The starting design was an antibody Fv directed at a bacterial NIPSNAP domain-containing protein. Every structure and binding outcome described here was computed, not measured.

Target sequence: MRQYQLRNYYFSSSSAAADYLLRWRLHVDSLKIFNVETHGFFSASKEPNRVVALVSYPSGANPDDVIGAYMKSEEFKADMSGFDMLQMERVETLLLTPDTNSPLY

Starting design: VH: EVQLVQSGPEVKKPGASIKVSCRASGYTISQYRMTWVRQAPGQGLEWMGWILKLLYLENSAQKFQGRVTMTTDTSTSTAYMEVRSLRSDDTAVYYCARFDRVRGGGIEDDYWGQGTLVTVSS VL: DIVMTQSPLSLPVTLGQPASISCRSSRGLVDEDGYISLNWFQQRPGQSPRRLIHNASNRDSGVPDRFSGSGSRTDFTLKISRVEAEDVGVYYCMQDFKHIYTFGQGTKVEIK

The predicted pose of the binder on its target:
């Protein structure tokens, strides 16, 4: 079974959050190179400074190591060209184990 | 509960290095900025820098750039701050702290280590 | 770099009376969304600092309502409506605009 992770990105400004959400269109493809699947990326209703993404990793992978490698990649750097990373305040994550009856497993 | 516990006091000679540790419990250390602040005896607070490990981001005050290194060991939940080429005016209490800018669901509390006295004397 | 200037640097107060501390920044601290990157910290004798106020006027959790922050653009004030004995210590303003932090010099509050 794949490991699922809810990722909450918090930004200093609403314009930075909106910009980052647009870049998730690129992240969908660039993350696949690292065997990370994107299941959704969202603006947070009533929280304009927050972006939410649901991703999954291969069984047995270490999510932190995979994301660390991704963030060092040329693909990530290209996706984030012109983005001020200091606008990202924090990222909070929650690992999830899918139920066998879940539509995502 | 969140706790930050720092390494004990140290005495160093000029030219040496010091590495102060800060063990975090109650949260995932890599997900939040860890800030380092120092206070020379009888003086005010001075920001040294911060690290946000998960995002590979850091920043430091200009006066410390080139001689301060901040790291985080996620496996032990411990942050480190190293000052190289110590001078007598680096004598201070060194604090680790976690506080966020409160924006859109931010945290309204801060957490500080107990401080680590570093004395630099000949 | 943003310079933070506090006044006064020493503030003797009478128990039960109000106290007021000023902080001035060398530039505006308001961002495009109206967030004000101005914080107030308290350091009691022999203790680590504690944040009292964020966003210029918002109290952190558990901070008594006798503490209030106000101000606009570059001029900020921390007020204690009725000073209590546990309020002795040093108060710092701090700006965190664009994650480059600067503390003011500190204001030492003592009971006279």
């Amino acid at each position: 079974m794949r490991q699922y992770q809810l990722r909450n990105y918090y930004f200093s400004s609403s314009s930075a959050a909106a910009d980052y959400l647009l870049r998730w269109r690129l992240h969908v493809d660039s993350l696949k190179i690292f065997n990370v699947e994107t299941h959704g990326f969202f603006s947070a209703s009533k929280e304009p400074n927050r972006v939410v993404a649901l991703v999954s990793y291969p069984s047995g992978a270490n999510p932190d190591d995979v994301i660390g490698a991704y963030m060092k990649s040329e693909e990530f750097k290209a996706d984030m060209s012109g983005f001020d990373m200091l606008q990202m305040e924090r990222v909070e994550t929650l690992l999830l184990t899918p139920d066998t009856n879940s539509p995502l497993y | 509960e969140v706790q930050l516990v720092q390494s004990g006091p140290e005495v160093k000679k000029p030219g040496a290095s010091i590495k102060v540790s800060c063990r975090a419990s109650g949260y995932t250390i890599s997900q939040y900025r860890m800030t380092w602040v120092r206070q020379a005896p009888g003086q005010g607070l001075e920001w040294m820098g911060w690290i946000l490990k998960l995002l590979y981001l850091e920043n430091s005050a200009q006066k410390f750039q080139g001689r301060v290194t901040m790291t985080t060991d996620t496996s032990t939940s411990t942050a480190y701050m190293e000052v190289r080429s110590l001078r007598s005016d680096d004598t201070a209490v060194y604090y680790c702290a976690r506080f966020d800018r409160v924006r859109g669901g931010g945290i309204e509390d801060d957490y500080w280590g107990q401080g680590t006295l570093v004395t630099v004397s000949s | 770099d943003i310079v933070m200037t506090q006044s006064p640097l020493s503030l003797p107060v009478t128990l039960g009376q109000p106290a007021s501390i000023s902080c001035r920044s060398s530039r505006g601290l308001v961002d495009e969304d109206g967030y004000i990157s101005l914080n107030w910290f308290q350091q009691r004798p022999g203790q680590s600092p504690r944040r009292l106020i964020h966003n210029a006027s918002n109290r952190d959790s558990g901070v008594p309502d006798r503490f209030s922050g106000s101000g606009s653009r570059t001029d900020f004030t921390l007020k204690i409506s009725r000073v209590e004995a546990e309020d002795v210590g040093v108060y710092y303003c701090m700006q965190d605009f664009k994650h480059i932090y600067t503390f003011g010099q500190g204001t030492k509050v003592e009971i006279k």

Numbering runs sequentially along each chain. Binder residues are marked heavy or light, and all others belong to the target.

The heavy chain sat against the target strand running from Glu89 to Thr93. Heavy Arg33 and heavy Arg101 both formed salt bridges with Glu89, while heavy Gln31 and heavy Tyr32 lay farther along the strand. CDR-H2 covered a largely hydrophobic patch including Met71, Met85, Leu86, Met88 and Val91. Light Glu32 and light Asp33 hydrogen-bonded to Ser15 and Ser14, respectively.

## Trial 1

The edits were heavy Arg33→Asn/Gly105→Ser. Besides its salt bridge, the arginine had hydrogen-bonded to the Met88 and Glu89 backbone; the glycine had only grazed Arg90. Predicted affinity decreased sharply.

Heavy Ser105 gained a backbone hydrogen bond to Arg90, but heavy Asn33 made no lasting contact, and heavy Tyr32 let go of Glu92. A short, neutral amide probably could not replace arginine's reach and charge.

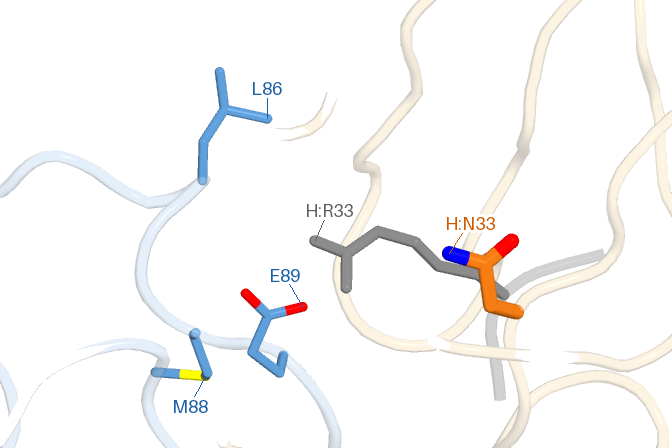
Heavy Arg33→Asn, with the old side chain gray, the new one orange, and target Leu86, Met88 and Glu89 blue. Throughout, dashed lines are the polar contacts of just the one model drawn; the text goes by what most predictions agree on, which may be fewer bonds.

## Trial 2

Heavy Leu54→Met/Leu57→Ile changed two leucines that rested on Val91 and Met85, respectively. The design ranked higher and became the parent sequence, the basis for further edits.

Both replacements kept the same partners. Their shapes may have suited the hydrophobic patch better, but the contacts did not explain the gain.

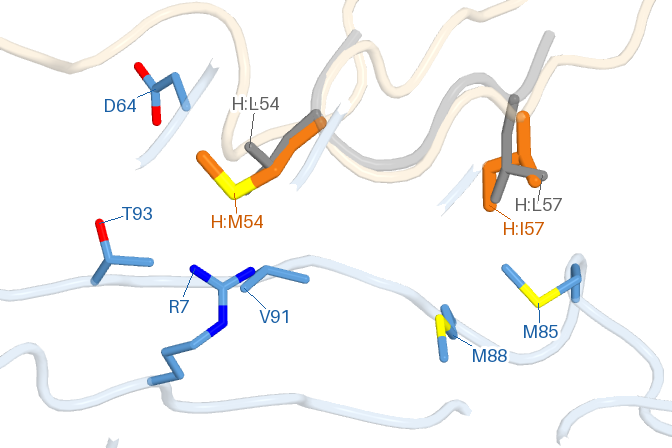
Heavy Leu54→Met/Leu57→Ile with target Met85, Met88, Val91 and Thr93.

## Trial 3

This trial combined heavy Gln31→Ile/Ile57→Thr with light Asp33→Gln. The glutamine had hydrogen-bonded to Thr93 and, backbone to backbone, to Val91. The isoleucine had touched Met85, and the aspartate had bonded to Ser14. The variant ranked far below the parent sequence.

No reliable binding pose emerged. Changing three parts of the interface together may have removed too much support, but no single edit could be blamed.

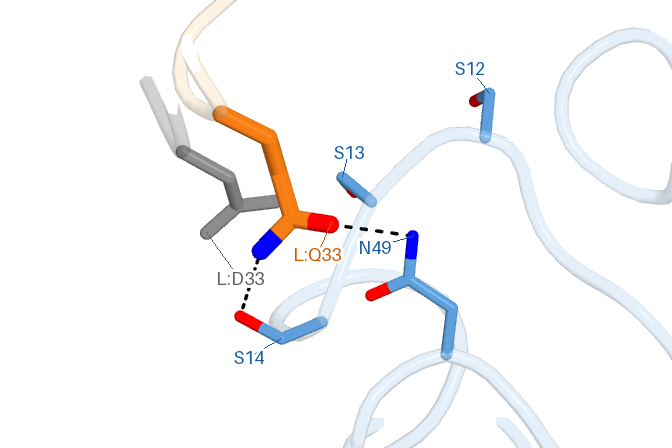
Light Asp33→Gln with target Ser12, Ser13, Ser14 and Asn49.

## Trial 4

Heavy Gln31→Tyr/Ile57→Tyr came with light His99→Trp. The old heavy residues had met the Val91–Thr93 stretch and Met85, and the histidine had bonded to Ser12 and the Leu86 backbone. The result was expected to be a much weaker binder.

All three aromatics found hydrogen bonds, to Thr93, Met85 and Leu86 in turn, yet heavy Arg33 lost its bonds to the Leu86 and Met88 backbone. The added bulk may have displaced it.

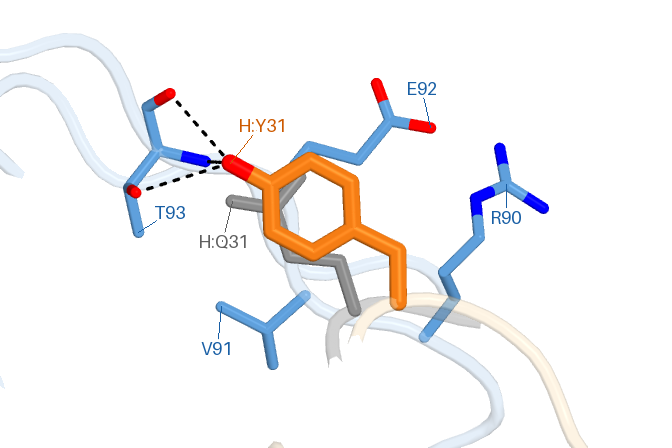
Heavy Gln31→Tyr with target Arg90 through Thr93.

## Trial 5

Heavy Arg101→Pro alone replaced one of the two salt-bridge partners of Glu89. Predicted affinity decreased.

Proline still lay against Glu89 but offered no charge, and the heavy Arg33 salt bridge disappeared too. Heavy Arg103 picked up a bridge to Glu89, apparently without making up for the original pair.

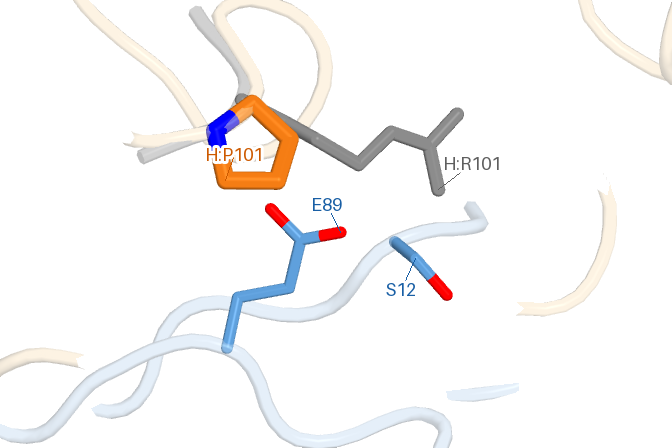
Heavy Arg101→Pro with target Ser12 and Glu89.

## Trial 6

The edits were heavy Arg33→Ala/Tyr56→Thr/Asn59→Val. The arginine had held Glu89 and nearby backbone, the tyrosine had covered helix residues Gly68, Met71 and Lys72, and the asparagine had brushed Leu86. The design ranked far lower.

Neither heavy Ala33 nor heavy Thr56 kept a stable contact, and heavy Val59 stayed marginal. Losing a charged anchor and an aromatic surface together was the likely cost.

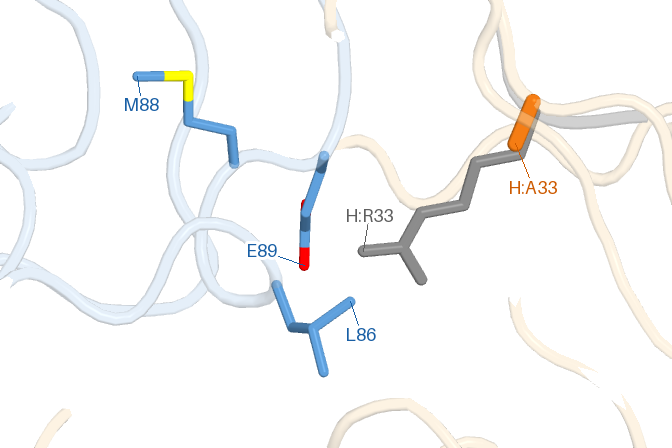
Heavy Arg33→Ala with target Leu86, Met88 and Glu89.

## Trial 7

Heavy Met54→Lys/Arg101→Ala altered a contact with Val91 and a salt bridge to Glu89. A large decrease in predicted affinity followed.

Heavy Lys54 stayed on Val91 and formed a salt bridge with Asp64, whereas heavy Ala101 hardly reached Glu89. The new ion pair seemingly did not compensate for the lost one, though the lysine may have carried its own cost.

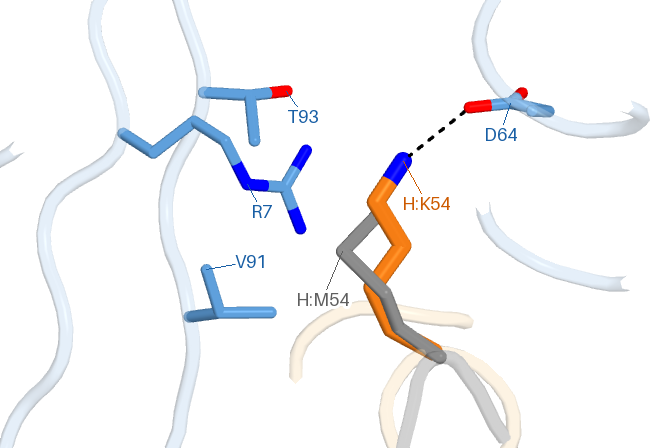
Heavy Met54→Lys with target Arg7, Asp64, Val91 and Thr93.

## Trial 8

The single edit heavy Arg101→Lys again changed the side chain paired with Glu89. Predicted affinity was essentially unchanged, and the parent sequence was retained.

Lysine preserved both the packing and the salt bridge. Set beside proline and alanine, this suggested that positive charge mattered more here than arginine's particular shape.

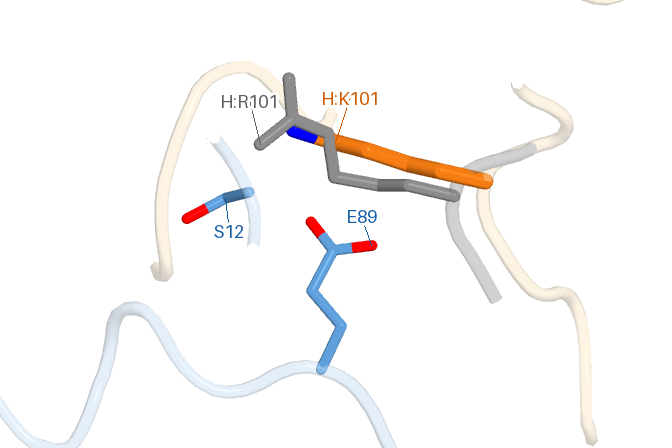
Heavy Arg101→Lys with target Ser12 and Glu89.

## Trial 9

Heavy Arg33→Ile/Gly105→Ser was paired with light Glu32→Lys. The arginine had bridged to Glu89, the glycine had skimmed Arg90, and the glutamate had hydrogen-bonded to Ser15. This variant was expected to bind much more weakly.

Heavy Ile33 touched Glu89 without any polar bonds, and heavy Ser105 and light Lys32 made only glancing contacts. The loss of polar bonds at two separate sites probably accounted for the drop.

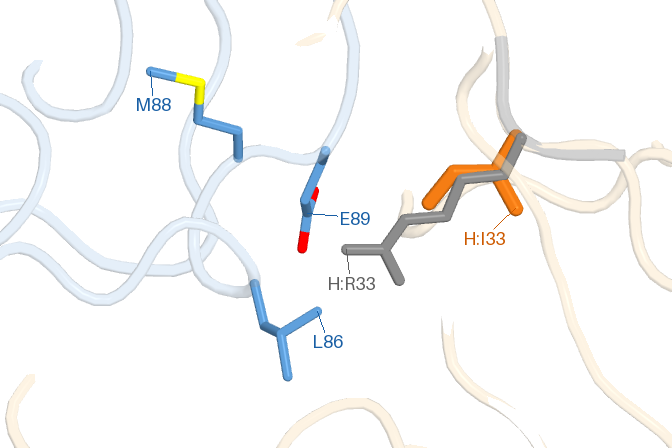
Heavy Arg33→Ile with target Leu86, Met88 and Glu89.

## Trial 10

Heavy Gln31→Leu accompanied light Asp31→Thr/Asp33→Gln. The glutamine had lain along Val91–Thr93, light Asp31 had just reached Ser12, and light Asp33 had bonded to Ser14. The design ranked far lower.

It could not be placed on the target with confidence. As in trial 3, a hydrophobic residue at heavy 31 coincided with glutamine at light 33, so either or both might have been responsible.

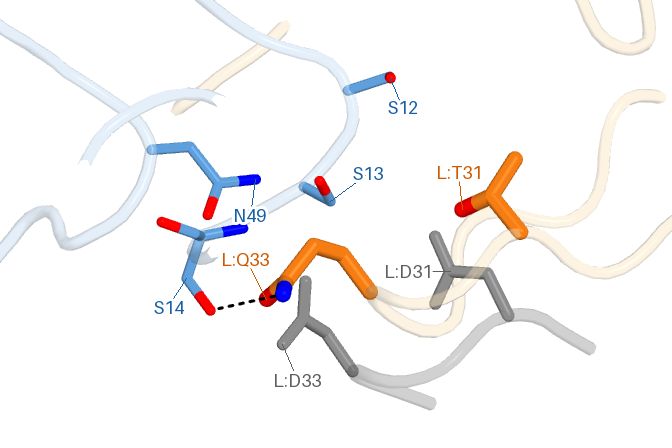
Light Asp31→Thr/Asp33→Gln with target Ser12, Ser13, Ser14 and Asn49.

## Trial 11

Heavy Gln31→Asp/Gly106→Asp replaced the glutamine bonded to Thr93 and a glycine at the fringe of Arg90. Predicted affinity decreased steeply.

Heavy Asp31 kept the backbone bond to Val91 but lost Thr93, plausibly because it was one carbon shorter. Heavy Asp106 found no steady partner. Heavy Asp100 gained a salt bridge with Arg90, but heavy Glu108 came close to Glu92, where repulsion may have added to the loss.

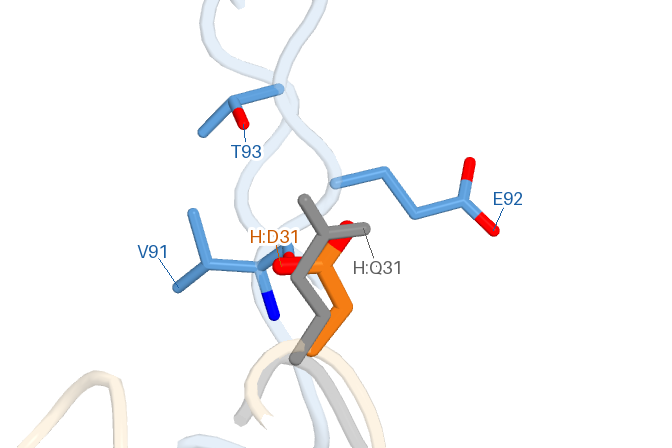
Heavy Gln31→Asp with target Val91, Glu92 and Thr93.

## Trial 12

This trial joined heavy Gln31→Glu/Arg101→Lys with light Ser37→Asp. The glutamine had contacted Val91–Thr93 and the arginine Glu89, while the serine had no regular partner. Predicted affinity increased, and all three edits entered the parent sequence.

Heavy Glu31 kept glutamine's contacts and added a hydrogen bond to the Thr93 backbone. Heavy Lys101 retained the salt bridge, and light Asp37 stayed off the target. Since the lysine alone had made little difference, glutamate was a plausible source of the gain, although an indirect effect of light Asp37 remained possible.

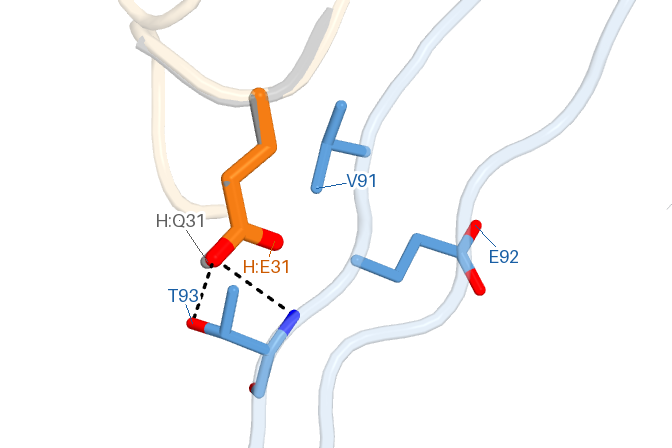
Heavy Gln31→Glu with target Val91, Glu92 and Thr93.

## Trial 13

Heavy Arg33→Tyr and light Asp33→Tyr replaced residues that had held Glu89 and Ser14, respectively. The variant ranked far below the parent sequence.

Heavy Tyr33 bonded to the Met88 backbone but could not form a salt bridge. Light Tyr33 traded Ser14 for Ser13 and Gln87, and light Glu32 lost its bond to the Ser15 backbone. Neutral rings appeared to be poor substitutes for this pair of charges.

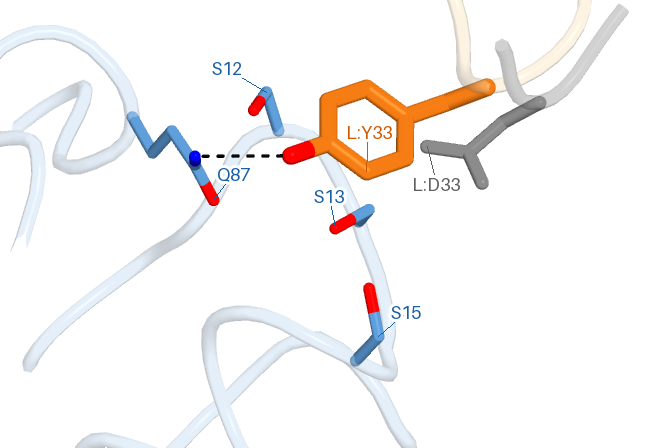
Light Asp33→Tyr with target Ser12, Ser13, Ser15 and Gln87, the old binder overlaid on the new pose.

## Trial 14

Heavy Leu55→Ala shortened a side chain that had rested against Met71, Met88 and Val91. The design was expected to be a stronger binder and became the parent sequence.

Alanine itself made only faint contacts, but heavy Leu52 now reached Met88 and heavy Ile57 reached Leu86, while heavy Met54 left Thr93. Removing bulk probably let the neighboring side chains settle more closely onto the hydrophobic patch.

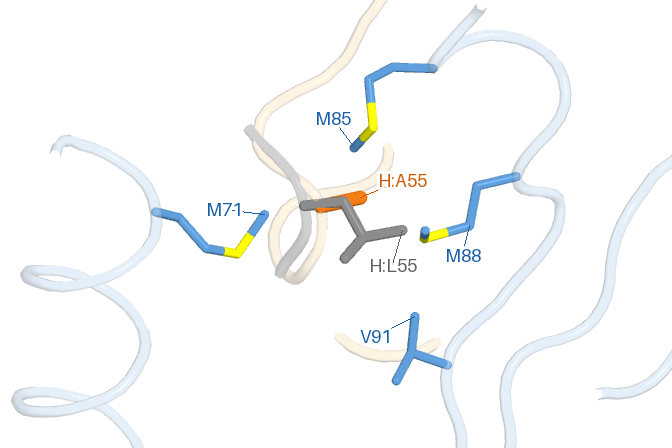
Heavy Leu55→Ala with target Met71, Met85, Met88 and Val91.

## Trial 15

The edits were heavy Glu31→His/Leu52→Asn/Lys101→Leu. The glutamate had engaged Val91–Thr93, the leucine Met88 and Arg90, and the lysine Glu89. Predicted affinity decreased greatly.

Heavy His31 preserved the strand contacts. Heavy Asn52 exchanged packing for bonds to the Met88 and Glu89 backbone, and heavy Leu101 bonded to Glu89 only through its own backbone. New salt bridges to Arg90 from heavy Asp100 and heavy Glu108 apparently did not offset the lost packing and charge.

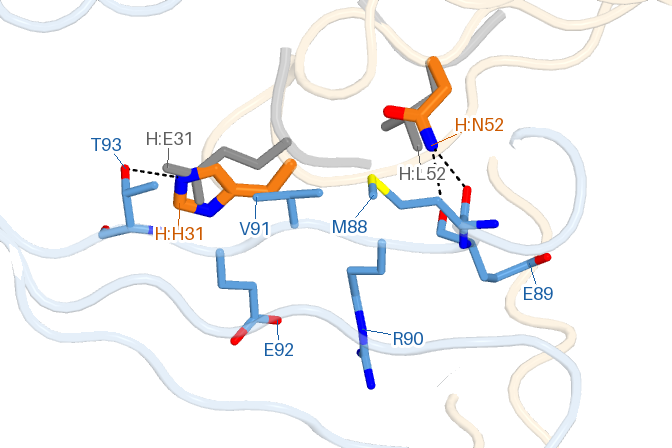
Heavy Glu31→His/Leu52→Asn with target Met88 through Thr93.

## The resulting design

The best design came from trial 14 and carried heavy Gln31→Glu/Leu54→Met/Leu55→Ala/Leu57→Ile/Arg101→Lys and light Ser37→Asp. It ranked far higher than the start, and its interface was predicted with confidence.

Final sequence: VH: EVQLVQSGPEVKKPGASIKVSCRASGYTISEYRMTWVRQAPGQGLEWMGWILKMAYIENSAQKFQGRVTMTTDTSTSTAYMEVRSLRSDDTAVYYCARFDKVRGGGIEDDYWGQGTLVTVSS VL: DIVMTQSPLSLPVTLGQPASISCRSSRGLVDEDGYIDLNWFQQRPGQSPRRLIHNASNRDSGVPDRFSGSGSRTDFTLKISRVEAEDVGVYYCMQDFKHIYTFGQGTKVEIK

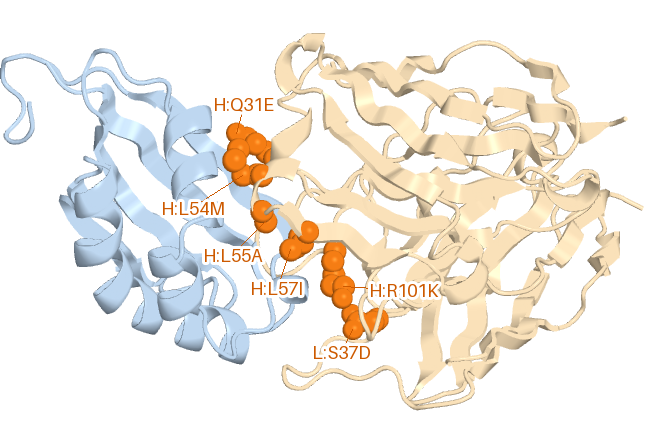
The final complex, with the target pale blue, the binder pale orange, and side chains that differ from the start as orange spheres.

The predictions favored two positive charges at Glu89: arginine at heavy 33, which also bonded to the adjacent target backbone, and lysine or arginine at heavy 101. Every replacement of heavy Arg33 ranked far lower, though none was tested alone. At heavy 31 they favored a polar side chain long enough to reach Thr93, with glutamate in the best design. Acidic residues at light 32 and 33 suited Ser15 and Ser14, again on evidence from combined edits.

On the methionine-rich patch, the favored arrangement was hydrophobic side chains at heavy 52, 54 and 57, tyrosine at heavy 56 and a small alanine at heavy 55. Heavy Tyr32, heavy Trp50 and heavy Arg103 also made contacts but were never varied. The predictions argued against removing either charge at Glu89, adding several bulky aromatics together, or giving up the hydrogen bonds to Ser14, Ser15 and Thr93, even when new contacts appeared elsewhere.